One tryptophan, set in a strand and flanked by an acidic residue and by nonpolar ones, gives this binding site its character. It belongs to a cation:proton antiporter regulatory subunit from an Actinomycetes bacterium. The structures and the direction of every binding change described here were computed, and no experiment has confirmed them.

Target sequence: MSVHEEELPGIGRKFELVVGKGERIDVVIHHSGRRDLYVFERNAEDPSTVLKFTDDQARRLGAVLSGAYFKPAVVEEIEALIGEFALDWITLTEESPATGRSLAKLQVRKRTQMSVIAIVRTGATITAPDPDEVLRAGDRLVAVGPQQHFNGFLSFMLG

Starting binder, a 69-residue minibinder: SISEEELEKILEKLKNADVKADDEIDFAQEQIKEMAGDLEKMSDEQWRILRKHILAKQKAWKERMKENQ

Backbone model:
Amino acid sequence: MSVHEEELPGIGRKFELVVGKGERIDVVIHHSGRRDLYVFERNAEDPSTVLKFTDDQARRLGAVLSGAYFKPAVVEEIEALIGEFALDWITLTEESPATGRSLAKLQVRKRTQMSVIAIVRTGATITAPDPDEVLRAGDRLVAVGPQQHFNGFLSFMLG
Amino acid sequence: SISEEELEKILEKLKNADVKADDEIDFAQEQIKEMAGDLEKMSDEQWRILRKHILAKQKAWKERMKENQ
Repeated sequence: MSVHEEELPGIGRKFELVVGKGERIDVVIHHSGRRDLYVFERNAEDPSTVLKFTDDQARRLGAVLSGAYFKPAVVEEIEALIGEFALDWITLTEESPATGRSLAKLQVRKRTQMSVIAIVRTGATITAPDPDEVLRAGDRLVAVGPQQHFNGFLSFMLG
Repeated sequence: SISEEELEKILEKLKNADVKADDEIDFAQEQIKEMAGDLEKMSDEQWRILRKHILAKQKAWKERMKENQ
């Protein structure tokens, strides 16, 4: 299903999608960042519903619709980590040199200047992981340290 | 409503965040511990979106630091 797009000079851009069984949704994104959303019933020429969103409200709705919505508390906690240290993550594969080894055997902190502060697996998060924890394919490793060292960490762990 | 004990826990977390200048890693580990249940439920798309958000905030923070020199 394609999105049909039209420029509205002096106003912004309009996007139209066909949804459901022939209903349409038109979204006008104004230059200000506000959105107007128009809902049309099947074969209707006039909208049945008009909703107005701020930029922030539209971003929240988009996240919910895409399945990417984060609870406000999670966003606030992650934003509190932002500072002089970089926080980023990598995902291990079966081919990653780090897979099957522990953080201790790899000497990750000593060799890369980055610290792994969490291992995220399906259905589990291991915070402050024990150095003897064995890494697995599919693990997402959350690392903290100086930004300039992250690429070295990535190369060391993923090859 | 929250109890007095719950409010004191929140205030203590905020105070600890303010005084953890010695070890950024300990601060990051504490924050990750509080969000662990949510992190394990996140999809790959949610992780990608979160990374973009963090990078944008880090860039803004770095620009702010340059202007304060």

The tryptophan is the target's W89. Around it lie F85, L87, V120, V142 and V144, which are nonpolar, together with the charged D88 and R140. The binder meets this surface with its helices 2 and 3. In the starting design, W47 of helix 3 lay against W89 and R140, while D44 formed a salt bridge with R140. Each candidate below was compared with the working design, the best found so far.

## Candidate 1: L39S and H53N

In comparison to the working design, the binder carrying L39S and H53N showed a large predicted loss of affinity for the target. L39, in helix 2, had lightly touched the target's V120 and T125; H53, in helix 3, had hydrogen-bonded to E79. The model could not place the new binder dependably. Serine, small and polar, probably suited V120 less well than leucine, but the pair cannot be separated. The working design stayed unchanged.

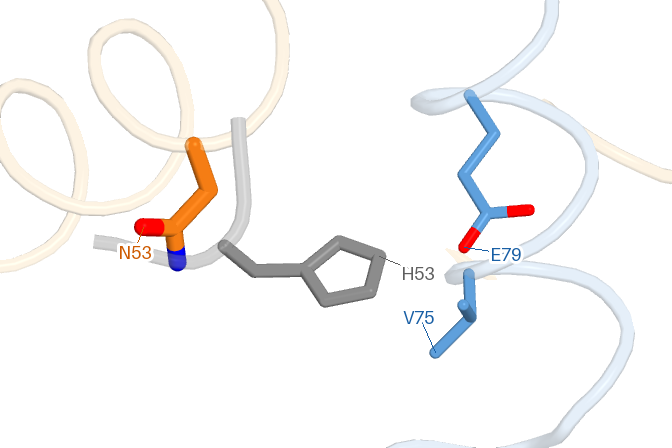
H53N laid onto the earlier design's pose, with the old side chain gray, the new one orange and the target's V75 and E79 blue. Each close-up shows one of several predicted models, with close polar atoms joined by dashes; the text goes by what most predictions agree on, which may be fewer bonds.

## Candidate 2: D38N and I54P

The modelled interaction made by the D38N and I54P variant lost a great deal of strength against the working design. D38, in helix 2, had formed a salt bridge with the target's K71 and rested on V74. I54, in helix 3, had lain against I78 and W89. No reliable pose emerged. Asparagine carries no charge to pair with K71, and proline fits poorly within a helix, so either change may have contributed. Neither was kept.

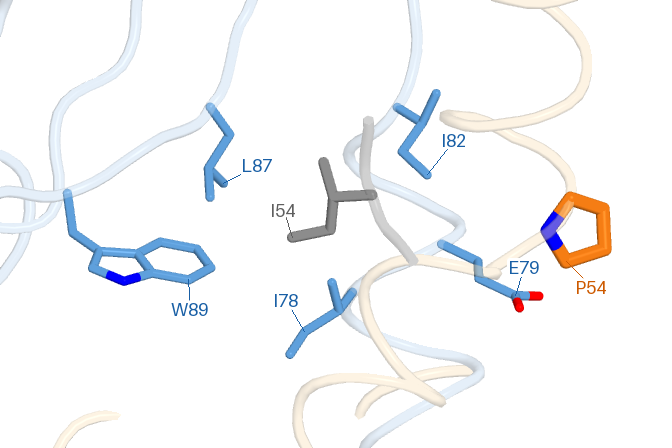
I54P laid onto the earlier design's pose, near the target's I78, E79, I82, L87 and W89.

## Candidate 3: D44E and R48W

In silico, D44E with R48W should raise affinity for the target. D44, in helix 3, had paired with the target's R140; E44 paired instead with R35 and lay against W89. R48 had made no steady contact, whereas W48 lightly met R59 and D88. The pose shifted, and W47 exchanged V120 and R140 for L87 and D88. The larger aromatic surface of W48 may have helped, though D44E came with it. Both substitutions entered the working design.

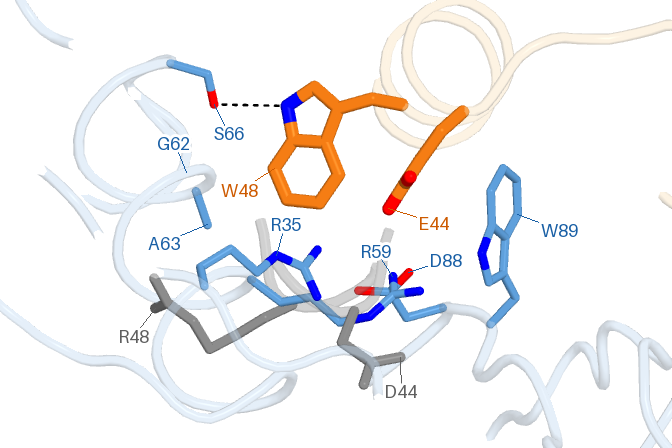
R48W and D44E, with the old binder laid onto the new pose, beside the target's R35, R59, G62, A63, S66, D88 and W89.

## Candidate 4: A28F and Q58F

In comparison to the working design, the binder carrying A28F and Q58F showed a large predicted gain in affinity for the target. A28, in helix 2, had only grazed the target's F85, I117 and V144; F28 lay firmly against F85, L87 and V144. In helix 3, residue 58 rested on F85 both before and after. Larger nonpolar side chains plausibly suit this nonpolar patch, but the two effects were not isolated. Both substitutions were carried forward.

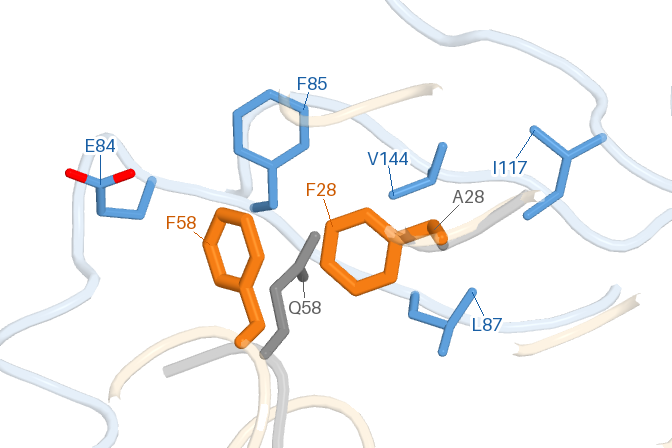
A28F and Q58F beside the target's E84, F85, L87, I117 and V144.

## Candidate 5: R51Y and I54N

The modelled interaction made by the R51Y and I54N variant lost a great deal of strength against the working design. Both positions are in helix 3. R51 had rested on the target's L87 and D88, and I54 on L87. The new binder had no dependable pose. Tyrosine lacks arginine's positive charge beside D88, and asparagine is polar where isoleucine met L87; either could have hurt. The working design was retained.

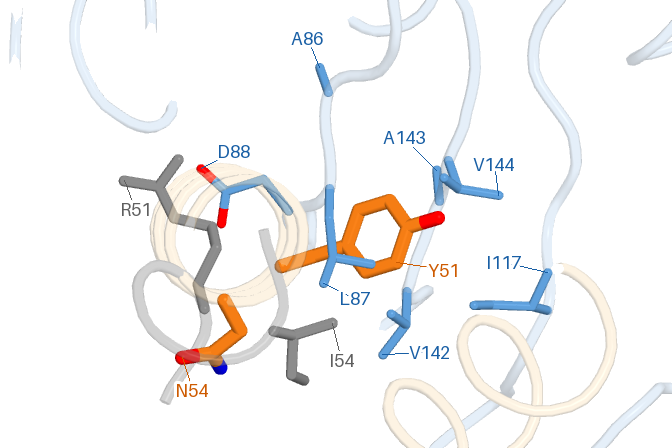
R51Y and I54N laid onto the earlier design's pose, near the target's A86, L87, D88, I117, V142, A143 and V144.

## Candidate 6: E24F and I25Y

In silico, E24F with I25Y should lower affinity for the target. Both residues sit in helix 2. Position 24 lay against the target's F85 before and after. I25 had lightly touched R109, S115, I117 and V144, and Y25 settled more firmly on S115 and V144. These local contacts do not explain the loss. Elsewhere, W47 gave up its packing with L87 and its hydrogen bond to D88. Neither substitution was adopted.

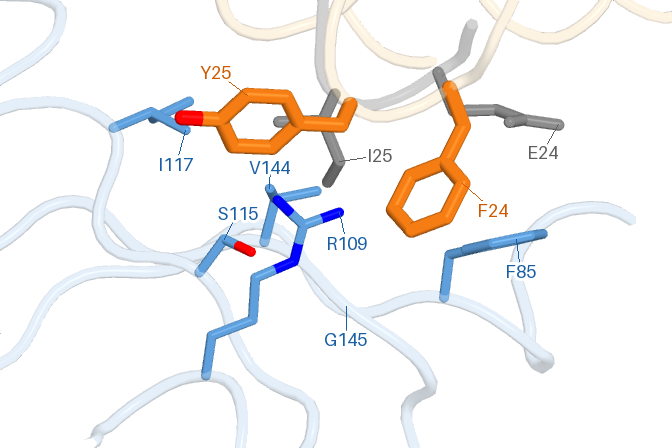
I25Y and E24F beside the target's F85, R109, S115, I117, V144 and G145.

## Candidate 7: E24S and F28W

In comparison to the working design, the binder carrying E24S and F28W showed a large predicted loss of affinity for the target. In helix 2, S24 still met the target's F85. W28 kept the contacts of F28 with L87 and V144 but lost the one with F85. The pose shifted, and E40 came away from V120 and T122. Tryptophan's extra bulk may have been hard to accommodate, though E24S accompanied it. F28 remained.

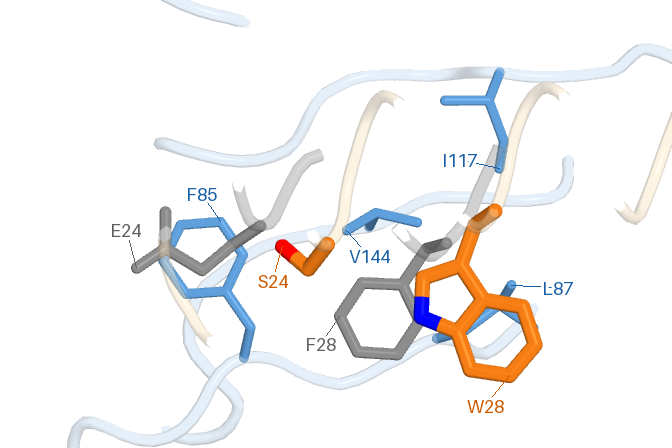
F28W and E24S beside the target's F85, L87, I117 and V144.

## Candidate 8: L55M and K66A

The modelled interaction made by the L55M and K66A variant gained strength over the working design. Both positions are in helix 3. L55 had rested on the target's L87, while M55 met A86; residue 66 made no steady contact in either version. As the pose shifted, E44 formed a salt bridge with R140 and I32 reached L87, while F28 lost F85. The new charge pairing may account for part of the gain. Both substitutions joined the working design.

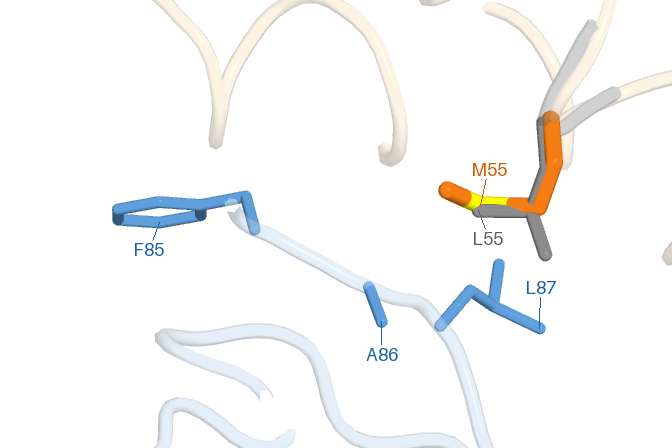
L55M, with the old binder laid onto the new pose, beside the target's F85, A86 and L87.

## Candidate 9: E40K and E45H

In silico, E40K with E45H should lower affinity for the target. E40, near the end of helix 2, had rested on the target's T122, and its side chain had hydrogen-bonded to the backbone of G123. K40 made only light contacts from V120 to T125. E45, in helix 3, had grazed H31; H45 did not. Reversing the charge at position 40 probably cost the hydrogen bond. The working design stood.

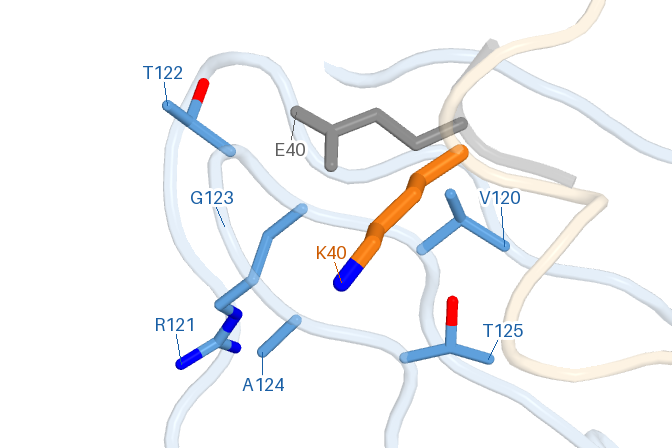
E40K beside the target's V120, R121, T122, G123, A124 and T125.

## Candidate 10: W47F and L50V

In comparison to the working design, the binder carrying W47F and L50V showed a predicted loss of affinity for the target. W47, in helix 3, had lain against the target's W89, V120, R140 and V142; F47 met only D88 and W89. Position 50 made no steady contact either way. The pose shifted and the E44–R140 salt bridge disappeared. Phenylalanine, the smaller aromatic, probably covered less of the site. W47 was kept.

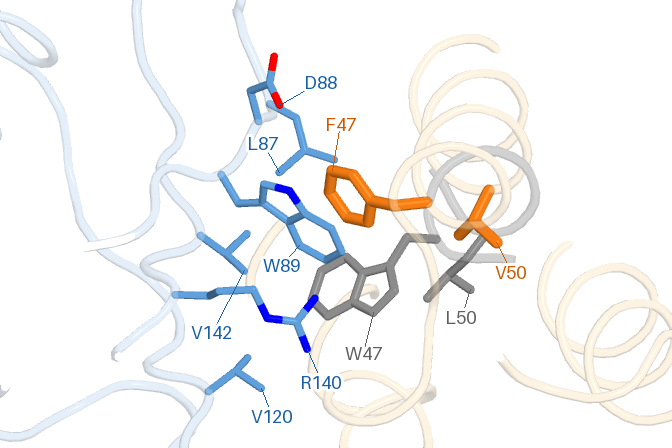
W47F and L50V beside the target's L87, D88, W89, V120, R140 and V142.

## Candidate 11: Q31F and W47F

The modelled interaction made by the Q31F and W47F variant lost a great deal of strength against the working design. F47 retained only W89 among the four target residues that W47 had met. Residue 31, in helix 2, had no steady contact before or after, so the contacts do not show what Q31F contributed. Elsewhere, E40 lost its hydrogen bond to the backbone of G123. The smaller ring at position 47 again offers a partial explanation. Neither substitution was kept.

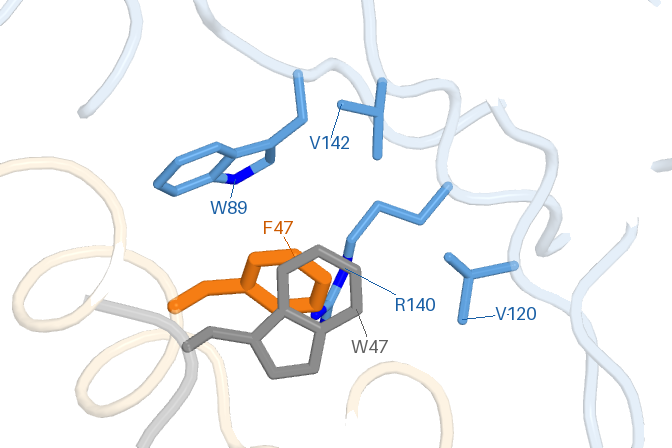
W47F beside the target's W89, V120, R140 and V142.

## Candidate 12: W47F and M65Q

In silico, W47F with M65Q should lower affinity for the target. This time F47 met the target's D88, W89 and V142, but V120 and R140 were lost, as in both earlier pairings with W47F. Residue 65, in helix 3, made no steady contact in either version. The salt bridge between E44 and R140 also vanished. Phenylalanine's smaller size remains the likeliest common cause. The working design still carried W47.

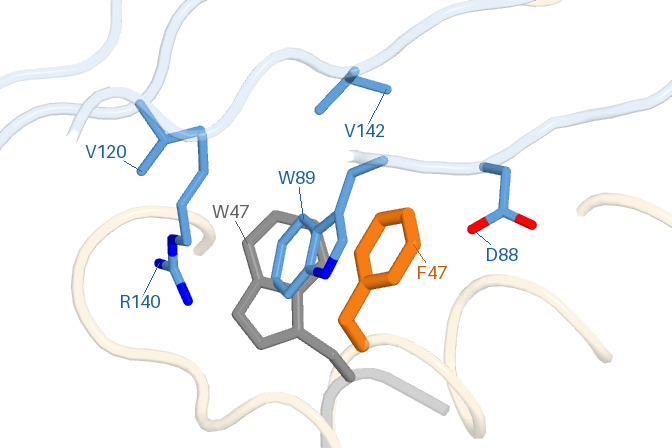
W47F beside the target's D88, W89, V120, R140 and V142.

## Candidate 13: I32V and A36L

In comparison to the working design, the binder carrying I32V and A36L showed a large predicted loss of affinity for the target. In helix 2, I32 had rested on the target's L87 and I117; V32 made only light contacts, and none with L87. A36 had formed a backbone hydrogen bond to T125, which L36 lost while resting on T125 and T127. Both side-chain sizes changed, so the fit probably suffered, without showing which change mattered more. Neither was adopted.

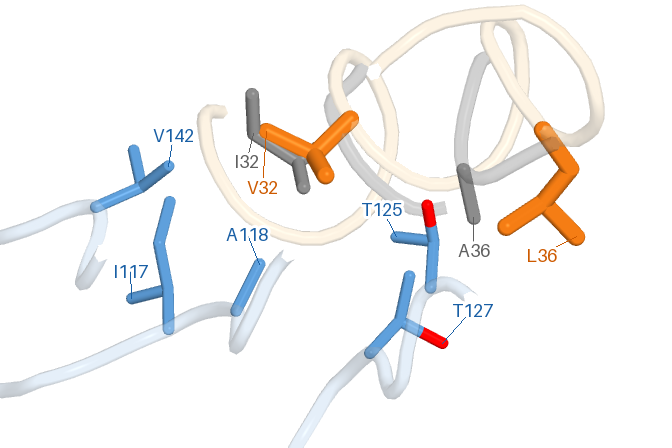
I32V and A36L, with the old binder laid onto the new pose, beside the target's I117, A118, T125, T127 and V142.

## Candidate 14: K33Q and E45K

The modelled interaction made by the K33Q and E45K variant lost strength against the working design. K33, in helix 2, had lightly touched the target's T127, and Q33 gained a hydrogen bond to it. E45 had grazed H31, a contact K45 lacked. The pose shifted: E44 lost its salt bridge with R140, and W47 left V120. Losing that charge pairing may have outweighed the local gain. The working design was unchanged.

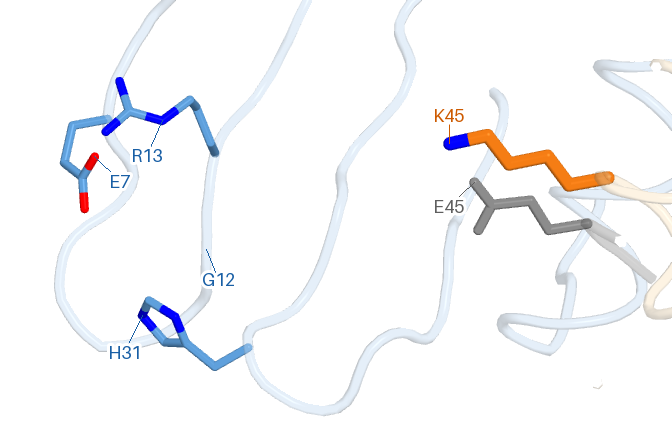
E45K beside the target's E7, G12, R13 and H31.

## Candidate 15: E44L and E45K

In silico, E44L with E45K should lower affinity for the target. E44, in helix 3, had hydrogen-bonded to the target's W89 and paired with R140, despite sitting near the like-charged D55. L44 only grazed W89, and K45 again lacked contact with H31. W47 also came away from V120 and R140. Leucine has no charge to offer R140, a likely part of the loss. E44 and E45 stayed.

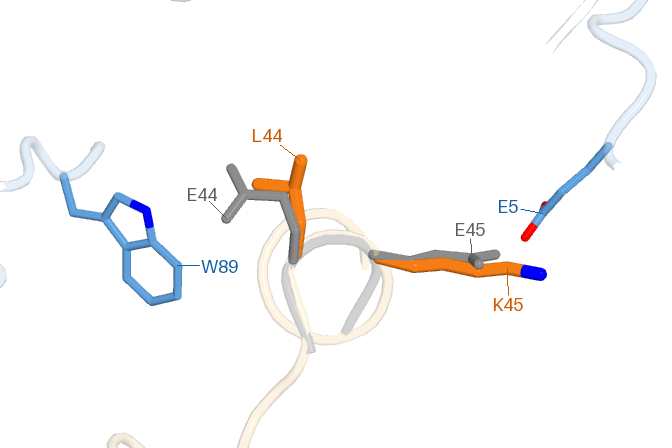
E44L and E45K, with the old binder laid onto the new pose, beside the target's E5 and W89.

## Candidate 16: Q29Y and L39N

In comparison to the working design, the binder carrying Q29Y and L39N showed a large predicted loss of affinity for the target. Both positions are in helix 2, where Q29 had rested on the target's I117 and L39 on V120. The model found no trustworthy placement for the new binder. Asparagine is polar and probably a poor neighbor for V120, much as serine may have been, but Q29Y could also have contributed. Neither was carried forward.

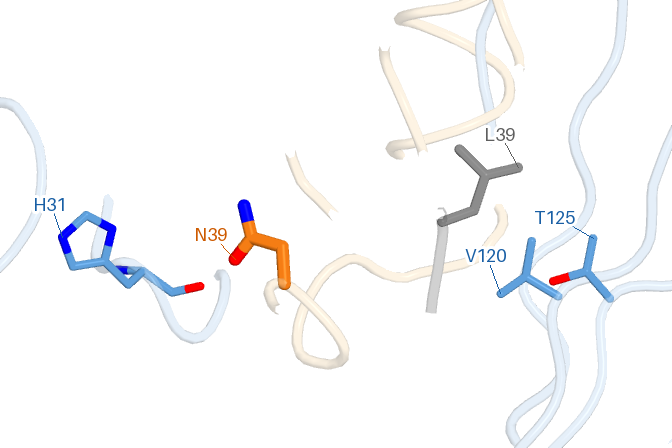
L39N laid onto the earlier design's pose, near the target's H31, V120 and T125.

## Candidate 17: F28A and E44D

The modelled interaction made by the F28A and E44D variant lost a great deal of strength against the working design. A28 kept the target's V144 but lost L87. D44 kept the salt bridge with R140 but not the hydrogen bond to W89. Elsewhere, I32 came away from L87 and W48 from W89. Alanine's small size probably left the nonpolar patch less well covered, though E44D changed at the same time. The working design kept F28 and E44.

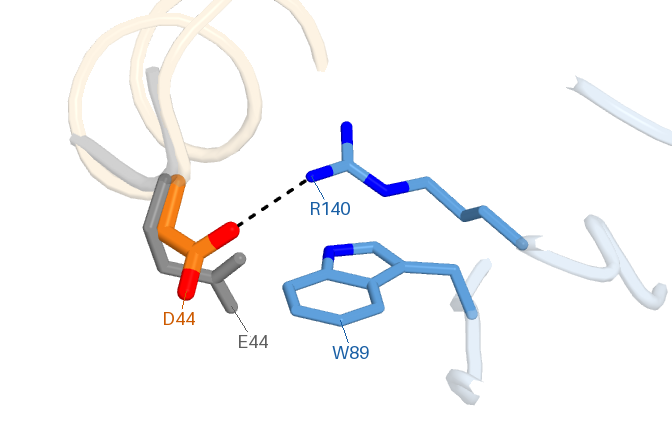
E44D, with the old binder laid onto the new pose, beside the target's W89 and R140.

## The final design and its lessons

The best design overall carried A28F, D44E, R48W, L55M, Q58F and K66A, and its predicted affinity was far better than that of the starting binder.

Final binder: SISEEELEKILEKLKNADVKADDEIDFFQEQIKEMAGDLEKMSEEQWWILRKHIMAKFKAWKERMAENQ

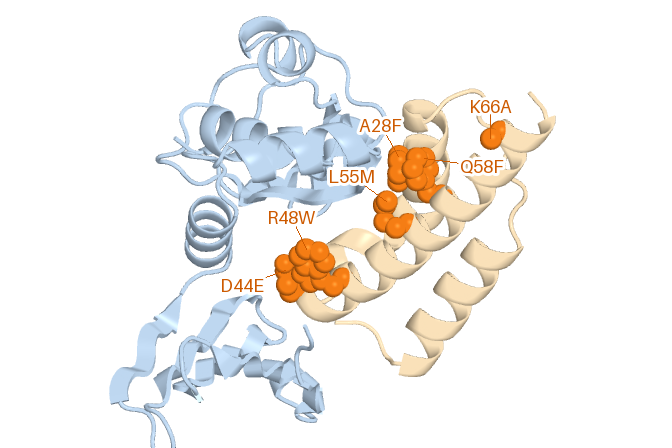
The whole final complex, with the target pale blue, the binder pale orange and the side chains that differ from the start shown as orange spheres.

The predictions favor a binder that covers the nonpolar strands and also answers the charge of R140. At position 28, phenylalanine fared better than alanine or tryptophan against L87 and V144, although each comparison included a second substitution. Position 47 favors tryptophan, which spans W89, V120, R140 and V142; phenylalanine lost in all three pairings. Position 44 favors glutamate, able to pair with R140 and hydrogen-bond to W89, over leucine and probably aspartate.

In helix 2, position 39 appears to need a nonpolar side chain beside V120, since both polar replacements came with large losses. I32 and A36 are best left alone, though they were only changed together. E40 seems to suit the turn at T122 and G123 better than lysine. W48, M55 and F58 arrived in winning pairs, so their separate value is uncertain, and K66A made no steady contact that would explain a benefit.

What to avoid, on these predictions, is shrinking the side chains that cover the nonpolar strands, placing polar groups against V120, putting proline or asparagine at position 54, and giving up the charge that faces R140. A new local contact is not enough if the change disturbs these anchors.